# Fitting a nanobody to a helix-hairpin-helix protein

The site on this target poses a problem of mixed chemistry. Its helices and loops present leucine, valine, phenylalanine and proline beside charged and polar groups, so a binder has to cover greasy surface without stranding polar atoms that give up their water. The target is a helix-hairpin-helix DNA-binding motif class 1 domain-containing protein from a marine sediment metagenome, and the binder is a 119-residue nanobody (VHH).

Target sequence: MIGFIKGKLAIKSTEYVLVDVNGVGYQIFISLKTLLSLPKVGNEIIFYTYTYLRDDSLRLYGFLNKEDKKMFENLLQISGIGPKVALAVHSVFNSNEFKEAILNQDVDLIRTIPGVGKKTALRLILELREKLELPELEKITKVEIPDKVLVIMKEAKQALRNLGFKPSEINESLEGFPTEGEQVITIEKFIRYALKNLRGY

Starting nanobody: EVQLLESGGGLVQPGGSLRLSCAASGRIPIIYFMAWFRQAPGKERELVSEITLLGSTNYADSVKGRFTISRDNSKNTLYLQMNSLKPEDTAVYYCNAYARVGGEADLYWGQGTLVTVSS

Predicted complex (target, then binder):
Amino acid sequence: MIGFIKGKLAIKSTEYVLVDVNGVGYQIFISLKTLLSLPKVGNEIIFYTYTYLRDDSLRLYGFLNKEDKKMFENLLQISGIGPKVALAVHSVFNSNEFKEAILNQDVDLIRTIPGVGKKTALRLILELREKLELPELEKITKVEIPDKVLVIMKEAKQALRNLGFKPSEINESLEGFPTEGEQVITIEKFIRYALKNLRGY
Amino acid sequence: EVQLLESGGGLVQPGGSLRLSCAASGRIPIIYFMAWFRQAPGKERELVSEITLLGSTNYADSVKGRFTISRDNSKNTLYLQMNSLKPEDTAVYYCNAYARVGGEADLYWGQGTLVTVSS
Repeated sequence: MIGFIKGKLAIKSTEYVLVDVNGVGYQIFISLKTLLSLPKVGNEIIFYTYTYLRDDSLRLYGFLNKEDKKMFENLLQISGIGPKVALAVHSVFNSNEFKEAILNQDVDLIRTIPGVGKKTALRLILELREKLELPELEKITKVEIPDKVLVIMKEAKQALRNLGFKPSEINESLEGFPTEGEQVITIEKFIRYALKNLRGY
Repeated sequence: EVQLLESGGGLVQPGGSLRLSCAASGRIPIIYFMAWFRQAPGKERELVSEITLLGSTNYADSVKGRFTISRDNSKNTLYLQMNSLKPEDTAVYYCNAYARVGGEADLYWGQGTLVTVSS
């Protein structure tokens, strides 16, 4: 599927843009928040795109960064969440605000999103909590961390969640863990490092 | 319908300060975010600052440290405190809101207020 589009911003509208790539105009659907952040028409731009295929229609949904695209993908996997609602989430919250609302299980706040009722808000919380942990692994892979280390980090984060720590606390506690020059990296080293940085534990 | 009305624009000397206000009128159940945009003569409209429902803020690099956005959710009012004003800050400043009035959310724009920074 199409992962990104890089080209010149040719047209802006309230629902989509056209990006000109060597004479081919790609229609990319965007959130209202993204529309407001776009540069002038004629400027170079890159969109991280999601290819949405339904029956006999194809749409590209576009985001200015990978984190927002990943959130959109996660939302679409949830029963009752379509592209319109998934874009509305992006327009209502920044990524950190939405992650915190999910992790804090703030049903009343999540229900404020257009198209989200109580049942859908509870489903969002239940299904998104684990998926919100995965973006931290993707950030680490940008630093070329070996696959073995990534598996250990995932296991360490799961163990810390089982101890009752919040995902945001866990992610902060592991920032700056030294992965260079270590020949032996173990789950115990990750957990010991994280607990040293966490309050009251 | 939602109407956004800006005020507080005017003429000010370089280094001076102004406080812009944007009052939202009408029955507005939820305003998700509010923002200030500006359009200088001969230029496209650009984002100056935005503030979310929960109070998270973002600023254009050109105004960081000089401008402060805030909102009063009880009054549906947006503010922009502009300090250390420069001639390049001269523009029409527009209030923008993403709000839900009924079942649908949409963008709303004010008419704009002129800020002139000149000696």

Every structure and binding outcome here is computed, and none is measured. Numbering runs sequentially along each chain and follows no antibody scheme. In each round, replacements are made in the binder and compared with the incumbent, the best design so far.

## 1. F33->I

F33, in CDR1, rests against the target's L36. What is the expected binding outcome of F33->I?

Result: Probably diminished binding, so the starting design stays. The variant has no reliable pose. At this stage the interface may depend on the ring's reach, which the shorter isoleucine lacks.

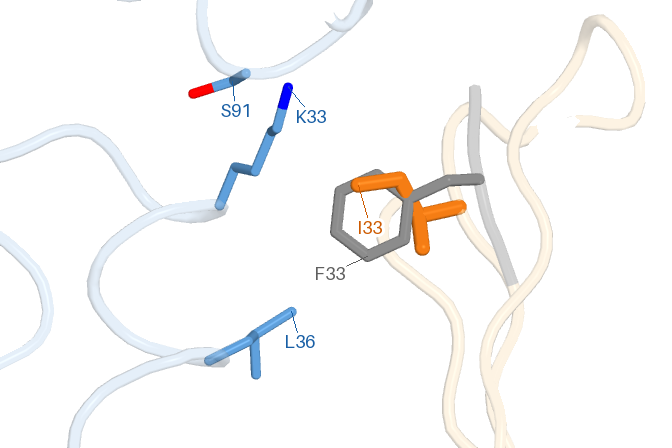
F33->I near the target's K33, L36 and S91, with the old side chain gray, the new one orange and target residues blue. Only one of the repeated predictions is pictured each time, with dashes for its possible hydrogen bonds; the text follows the consensus of the predictions, so the two can differ.

## 2. Y32->D/L107->F

Y32, in CDR1, packs against the target's V92, T112 and P114 and hydrogen bonds to the T112 backbone. L107, in CDR3, touches the target's L32 and L36. Is Y32->D/L107->F likely to harm binding?

Result: Yes, likely harmful, and the pair is dropped. No convincing pose emerges. Aspartate may put charge on a greasy patch, or phenylalanine may crowd the leucines.

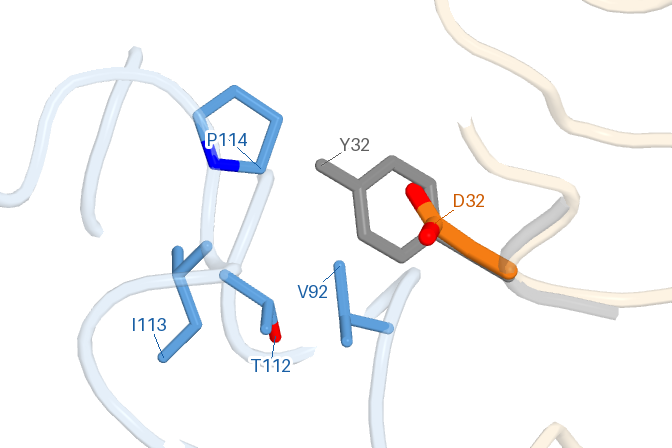
Y32->D, laid onto the earlier pose, beside the target's V92, T112, I113 and P114.

## 3. I30->L/R100->N/A105->I

I30, in CDR1, lies against the target's T112. In CDR3, R100 grazes the target's T112 to G115, and A105 brushes its P114. Does I30->L/R100->N/A105->I improve, impair or maintain predicted binding?

Result: Likely maintains, and the incumbent stays. The pose shifts, with L30 still on the target's T112, I105 packing on P114 and N100 making no lasting contact. Small gains and losses may cancel.

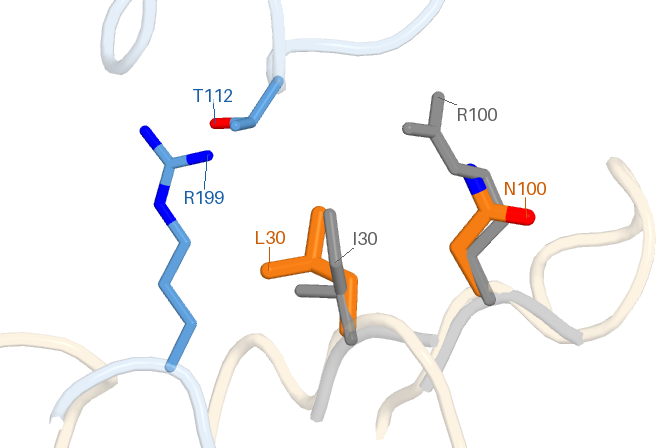
R100->N and I30->L with the target's T112 and R199, the old binder laid onto the new pose.

## 4. Y32->R/F33->L

Y32 covers the target's V92, T112 and P114, while F33 meets its L36. What is the expected outcome of Y32->R/F33->L?

Result: Probably diminished binding, and neither replacement is kept. The complex cannot be placed with confidence. Losing two neighboring rings plausibly removes too much packing surface.

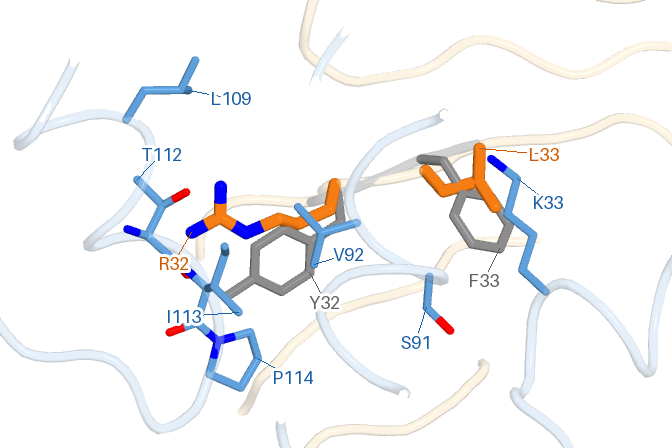
Y32->R and F33->L, laid onto the earlier pose, near the target's K33, V92, T112 and P114.

## 5. P29->D/R100->N

P29, in CDR1, has no steady partner, and R100 only skims the target's T112 to G115. Is P29->D/R100->N likely to be harmful?

Result: No, likely beneficial, and both enter the incumbent. Neither new residue holds a contact with the target, so the contacts do not explain the predicted gain.

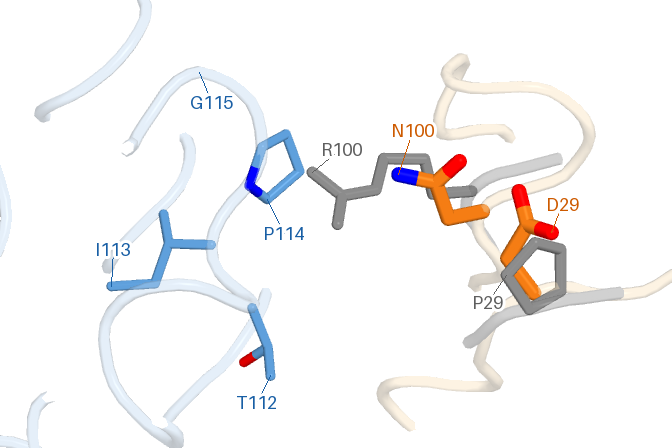
R100->N and P29->D, with the target's T112, I113, P114 and G115.

## 6. Y32->M/F33->W

Y32 still sits on the target's V92, T112 and P114, and F33 on its L36. Is Y32->M/F33->W predicted to improve, impair or maintain binding?

Result: Likely impairs, by a wide margin, so the pair is discarded. There is no dependable pose. Both newcomers are hydrophobic, which suggests that greasiness is not enough: methionine lacks tyrosine's ring and hydroxyl, and tryptophan may be too bulky.

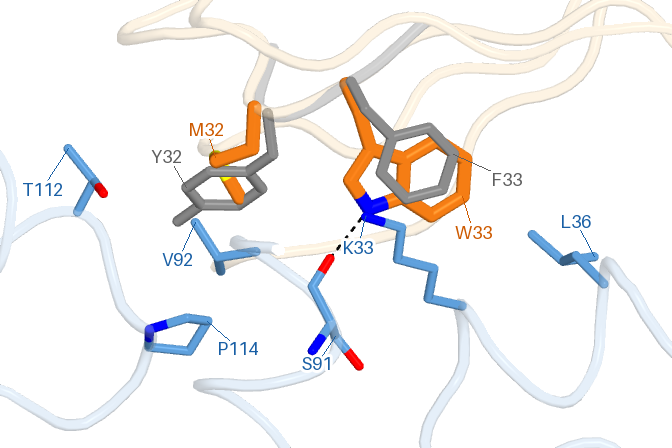
Y32->M and F33->W near the target's L36, V92, T112 and P114.

## 7. F33->L/L54->G/S56->Y

F33 touches the target's L36. In CDR2, L54 packs against the target's F93, E97 and L109, while S56 leans on E97 and hydrogen bonds to it. What is the expected outcome of F33->L/L54->G/S56->Y?

Result: Probably greatly diminished binding, and the incumbent stands. No trustworthy pose is found. Glycine removes a packing side chain and tyrosine may overfill a small polar position, but any of the three could be responsible.

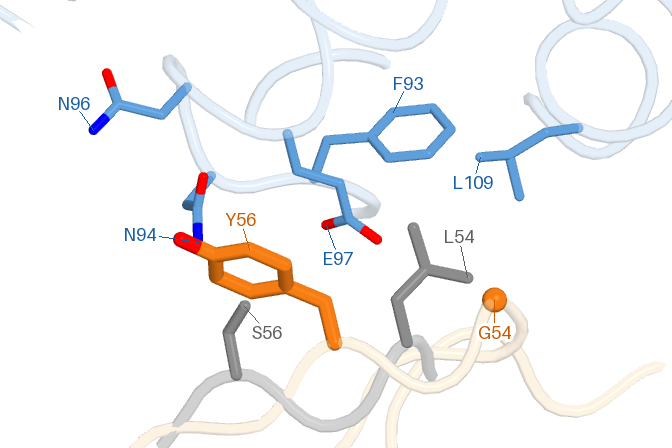
S56->Y and L54->G near the target's F93, N94, E97 and L109.

## 8. T52->R/L53->I

T52, in CDR2, touches and hydrogen bonds to the target's E97, while L53 has no regular contact. Is T52->R/L53->I likely to harm binding?

Result: No, likely beneficial, and both are carried forward. R52 packs along the target's K33 and E97 and hydrogen bonds to the backbone of S91 and V92. I53 settles on the target's F93 and L109, and S56 gains a bond to its N94. Arginine's polar reach, isoleucine's packing or both may account for the gain.

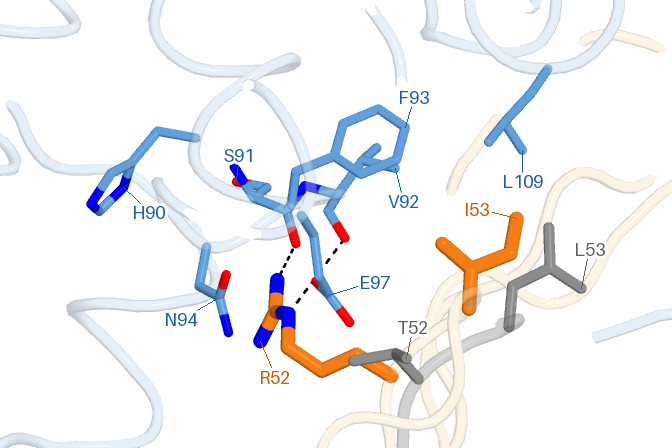
T52->R and L53->I with the target's S91, V92, F93, E97 and L109.

## 9. Y32->N/R52->T

Y32 spans the target's V92, T112 and P114. R52 touches its K33 and E97 and bonds to the backbone of S91 and V92. Does Y32->N/R52->T improve, impair or maintain predicted binding?

Result: Likely impairs, severely, and the pair is dropped. The pose becomes uncertain. Earlier designs tolerate T52, so suspicion falls on losing the tyrosine, though that change is not isolated.

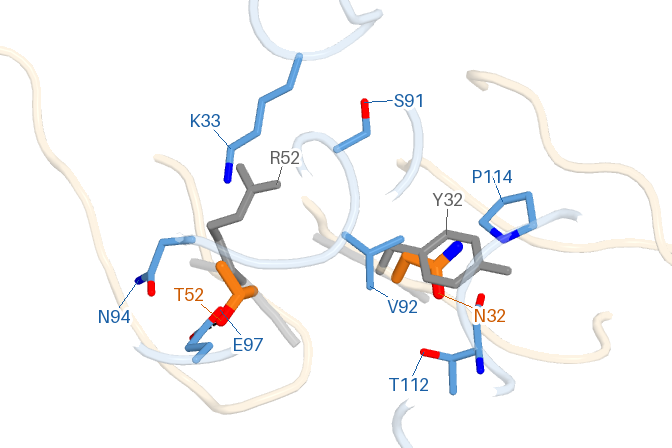
R52->T and Y32->N near the target's S91, V92, E97, T112 and P114.

## 10. A105->L

In the incumbent, A105 packs only against the target's P114. What is the expected outcome of A105->L?

Result: Probably improved binding, and L105 is kept. Leucine reaches the target's A88 and V92 as well as P114, apparently filling nonpolar space that alanine leaves open. Y32 gains a hydrogen bond to the target's T112 and Y98 one to its S91, while Y32 leaves P114 and R52 loses its contacts with K33 and the S91 backbone.

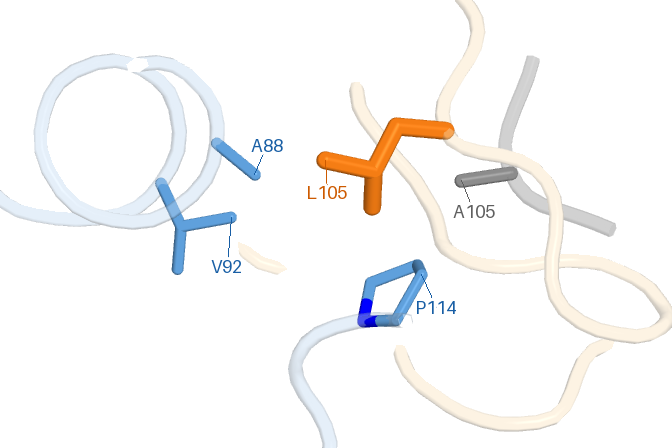
A105->L with the target's A88, V92 and P114.

## 11. L54->A/L107->I

L54 now lies along the target's E97 and E100, and L107 on its L32 and L36. Is L54->A/L107->I likely to be harmful?

Result: Yes, likely harmful, so both leucines stay. I107 keeps the same partners, while A54 touches the target's F93 and E97 but not E100. Some packing is gained elsewhere, but R52 loses a salt bridge to the target's E97, and the bonds Y32 and Y98 gained in round 10 disappear. The altered shapes may unsettle these polar contacts.

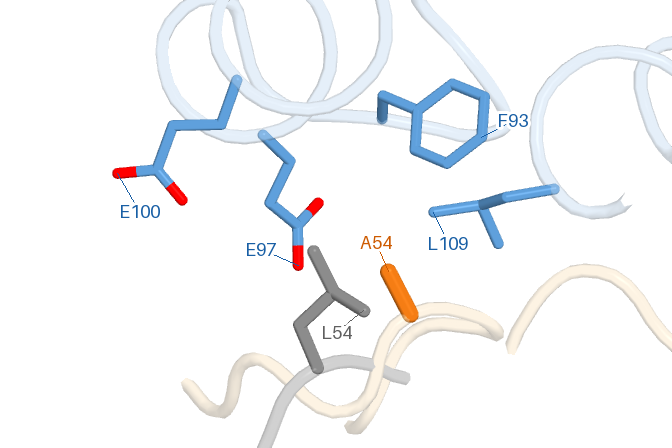
L54->A with the target's F93, E97, E100 and L109.

## 12. L107->R

L107 packs against both L32 and L36 of the target. Is L107->R expected to improve, impair or maintain binding?

Result: Likely impairs, and by a lot, so L107 remains. The pose shifts, and of the two target leucines R107 touches only L36. The binder's F33 and W109 lose that same leucine, and Y98 loses its bond to the target's S91. A charge in this hydrophobic cluster seems to disrupt its neighbors too.

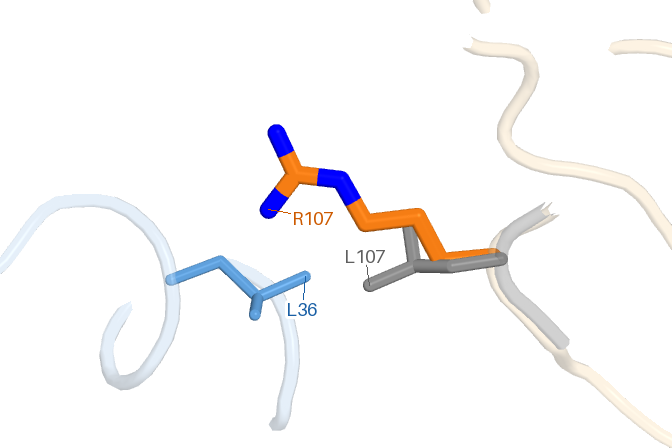
L107->R beside the target's L36, the old binder laid onto the new pose.

## 13. Y98->M

Y98, in CDR3, packs against the target's L32, S91 and V92 and hydrogen bonds to S91. What is the expected outcome of Y98->M?

Result: Probably improved binding, and M98 joins the incumbent. Methionine keeps all three packing partners without the hydrogen bond, while L54 gains the target's L109 and L105 its L32. A flexible side chain may let the surrounding surfaces fit more closely.

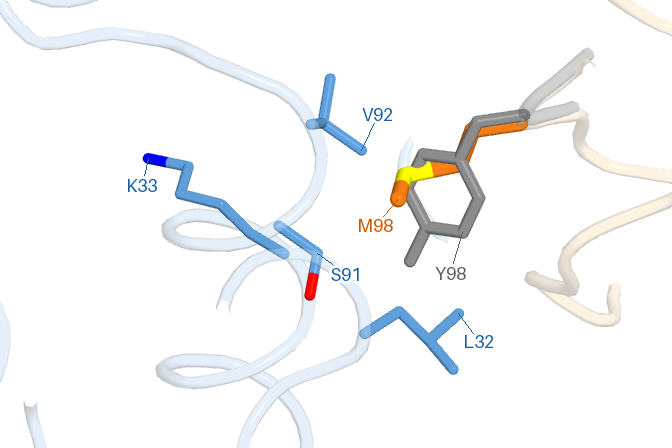
Y98->M with the target's L32, K33, S91 and V92.

## 14. F33->I

F33 still meets the target's L36, though the binder around it has changed. Is F33->I likely to be harmful now?

Result: No, likely neutral, and the incumbent is retained. I33 only brushes the target's S91 and V92. The same replacement is unfavorable in round 1, so contacts acquired since then may have made the ring dispensable.

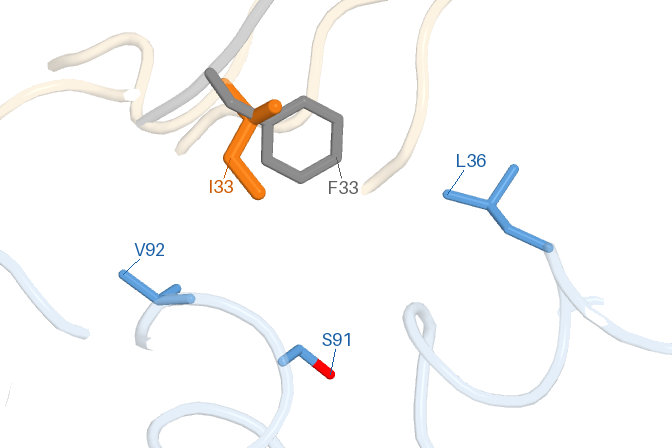
F33->I with the target's L36, S91 and V92.

## 15. Y32->N/R52->T/M98->Y

Y32 packs on the target's V92 and T112 and hydrogen bonds to T112 and the I113 backbone. R52 bonds to the target's V92 backbone and forms a salt bridge with E97, while M98 covers its L32, S91 and V92. Does Y32->N/R52->T/M98->Y improve, impair or maintain predicted binding?

Result: Likely impairs, heavily, and none is kept. No credible pose appears. Two replacements undo parts of earlier gains, and the small asparagine probably cannot cover tyrosine's surface.

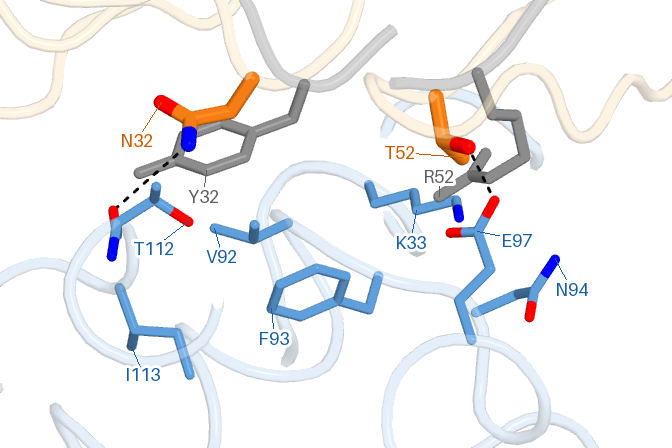
Y32->N and R52->T near the target's V92, E97, T112 and I113.

## 16. F33->I/R52->G/N100->R

F33 touches the target's L36, and R52 holds its E97 and V92 backbone. N100 by now bonds to the target's T112 backbone and packs on P114. What is the expected outcome of F33->I/R52->G/N100->R?

Result: Probably improved binding, and all three are adopted. I33 packs on the target's V92 and F93, and R100 keeps the contacts of N100, though L105 leaves P114. G52 hardly touches the target, but the backbones of I53, L54 and G55 now hydrogen bond to its E97. Removing the arginine may let CDR2 close around the carboxylate, although no variant separates this from the other two changes.

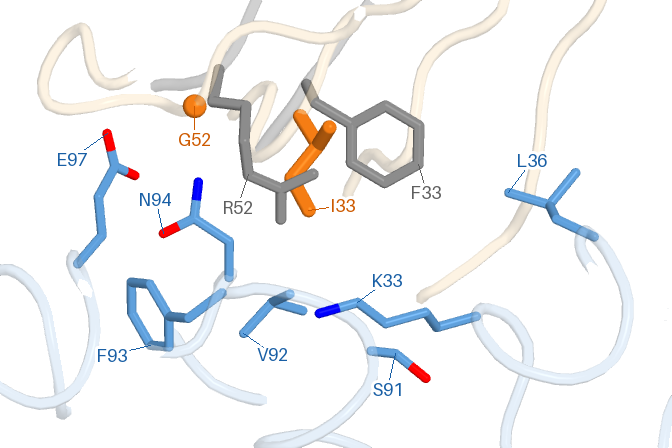
F33->I and R52->G with the target's L36, V92, F93, N94 and E97.

## 17. G103->I

G103, in CDR3, makes only glancing contact with the target's P114. Is G103->I likely to harm binding?

Result: No, likely neutral, and G103 stays. I103 is just as marginal, probably lying too far out to bury much surface. I33, E50 and S56 pick up contacts with the target's N94, without a clear predicted benefit.

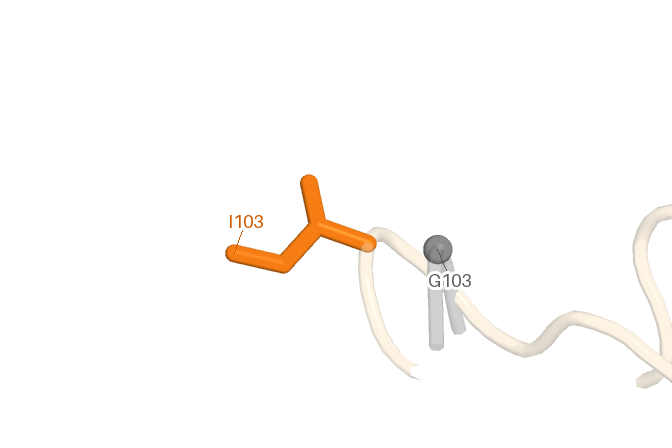
G103->I, with no target residue close enough to be drawn.

## The overall best design

The round 16 design is the best, with a confidently modelled interface and far better predicted binding than the start. Its net changes are P29->D/F33->I/R52->G/L53->I/Y98->M/A105->L, with position 52 having begun as threonine and position 100 back at its original arginine.

Final nanobody: EVQLLESGGGLVQPGGSLRLSCAASGRIDIIYIMAWFRQAPGKERELVSEIGILGSTNYADSVKGRFTISRDNSKNTLYLQMNSLKPEDTAVYYCNAMARVGGELDLYWGQGTLVTVSS

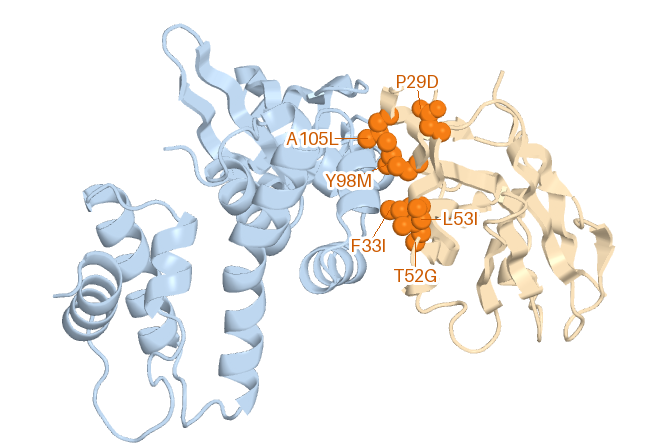
The final complex, with the target pale blue, the binder pale orange and side chains that differ from the start as orange spheres.

## What does this target want from a binder?

The predictions favor nonpolar side chains over the target's L32, L36, A88 and V92, supplied by the binder's M98, L105 and L107, with the untested F37 and W109 alongside. Leucine at 105 and methionine at 98 each bring a predicted gain alone, while arginine at 107 brings a large loss.

Near the target's V92 and T112, they favor tyrosine at binder position 32, which both packs and hydrogen bonds. Every variant lacking it fares worse, although each carries other changes. R100 adds contacts with the target's T112 backbone and P114, which asparagine can also make.

Around the target's E97, the best model has glycine at binder position 52, hydrogen bonds from the CDR2 backbone and S56, and I53 and L54 covering the target's F93 and L109 between them. Variants that shrink L54 fare worse, again with other changes present. Position 33 depends on context, accepting isoleucine only after the rest of the interface has changed.

The predictions therefore argue against putting charge into the leucine cluster or giving up Y32 or L54, and they show no reward for extra bulk at position 103.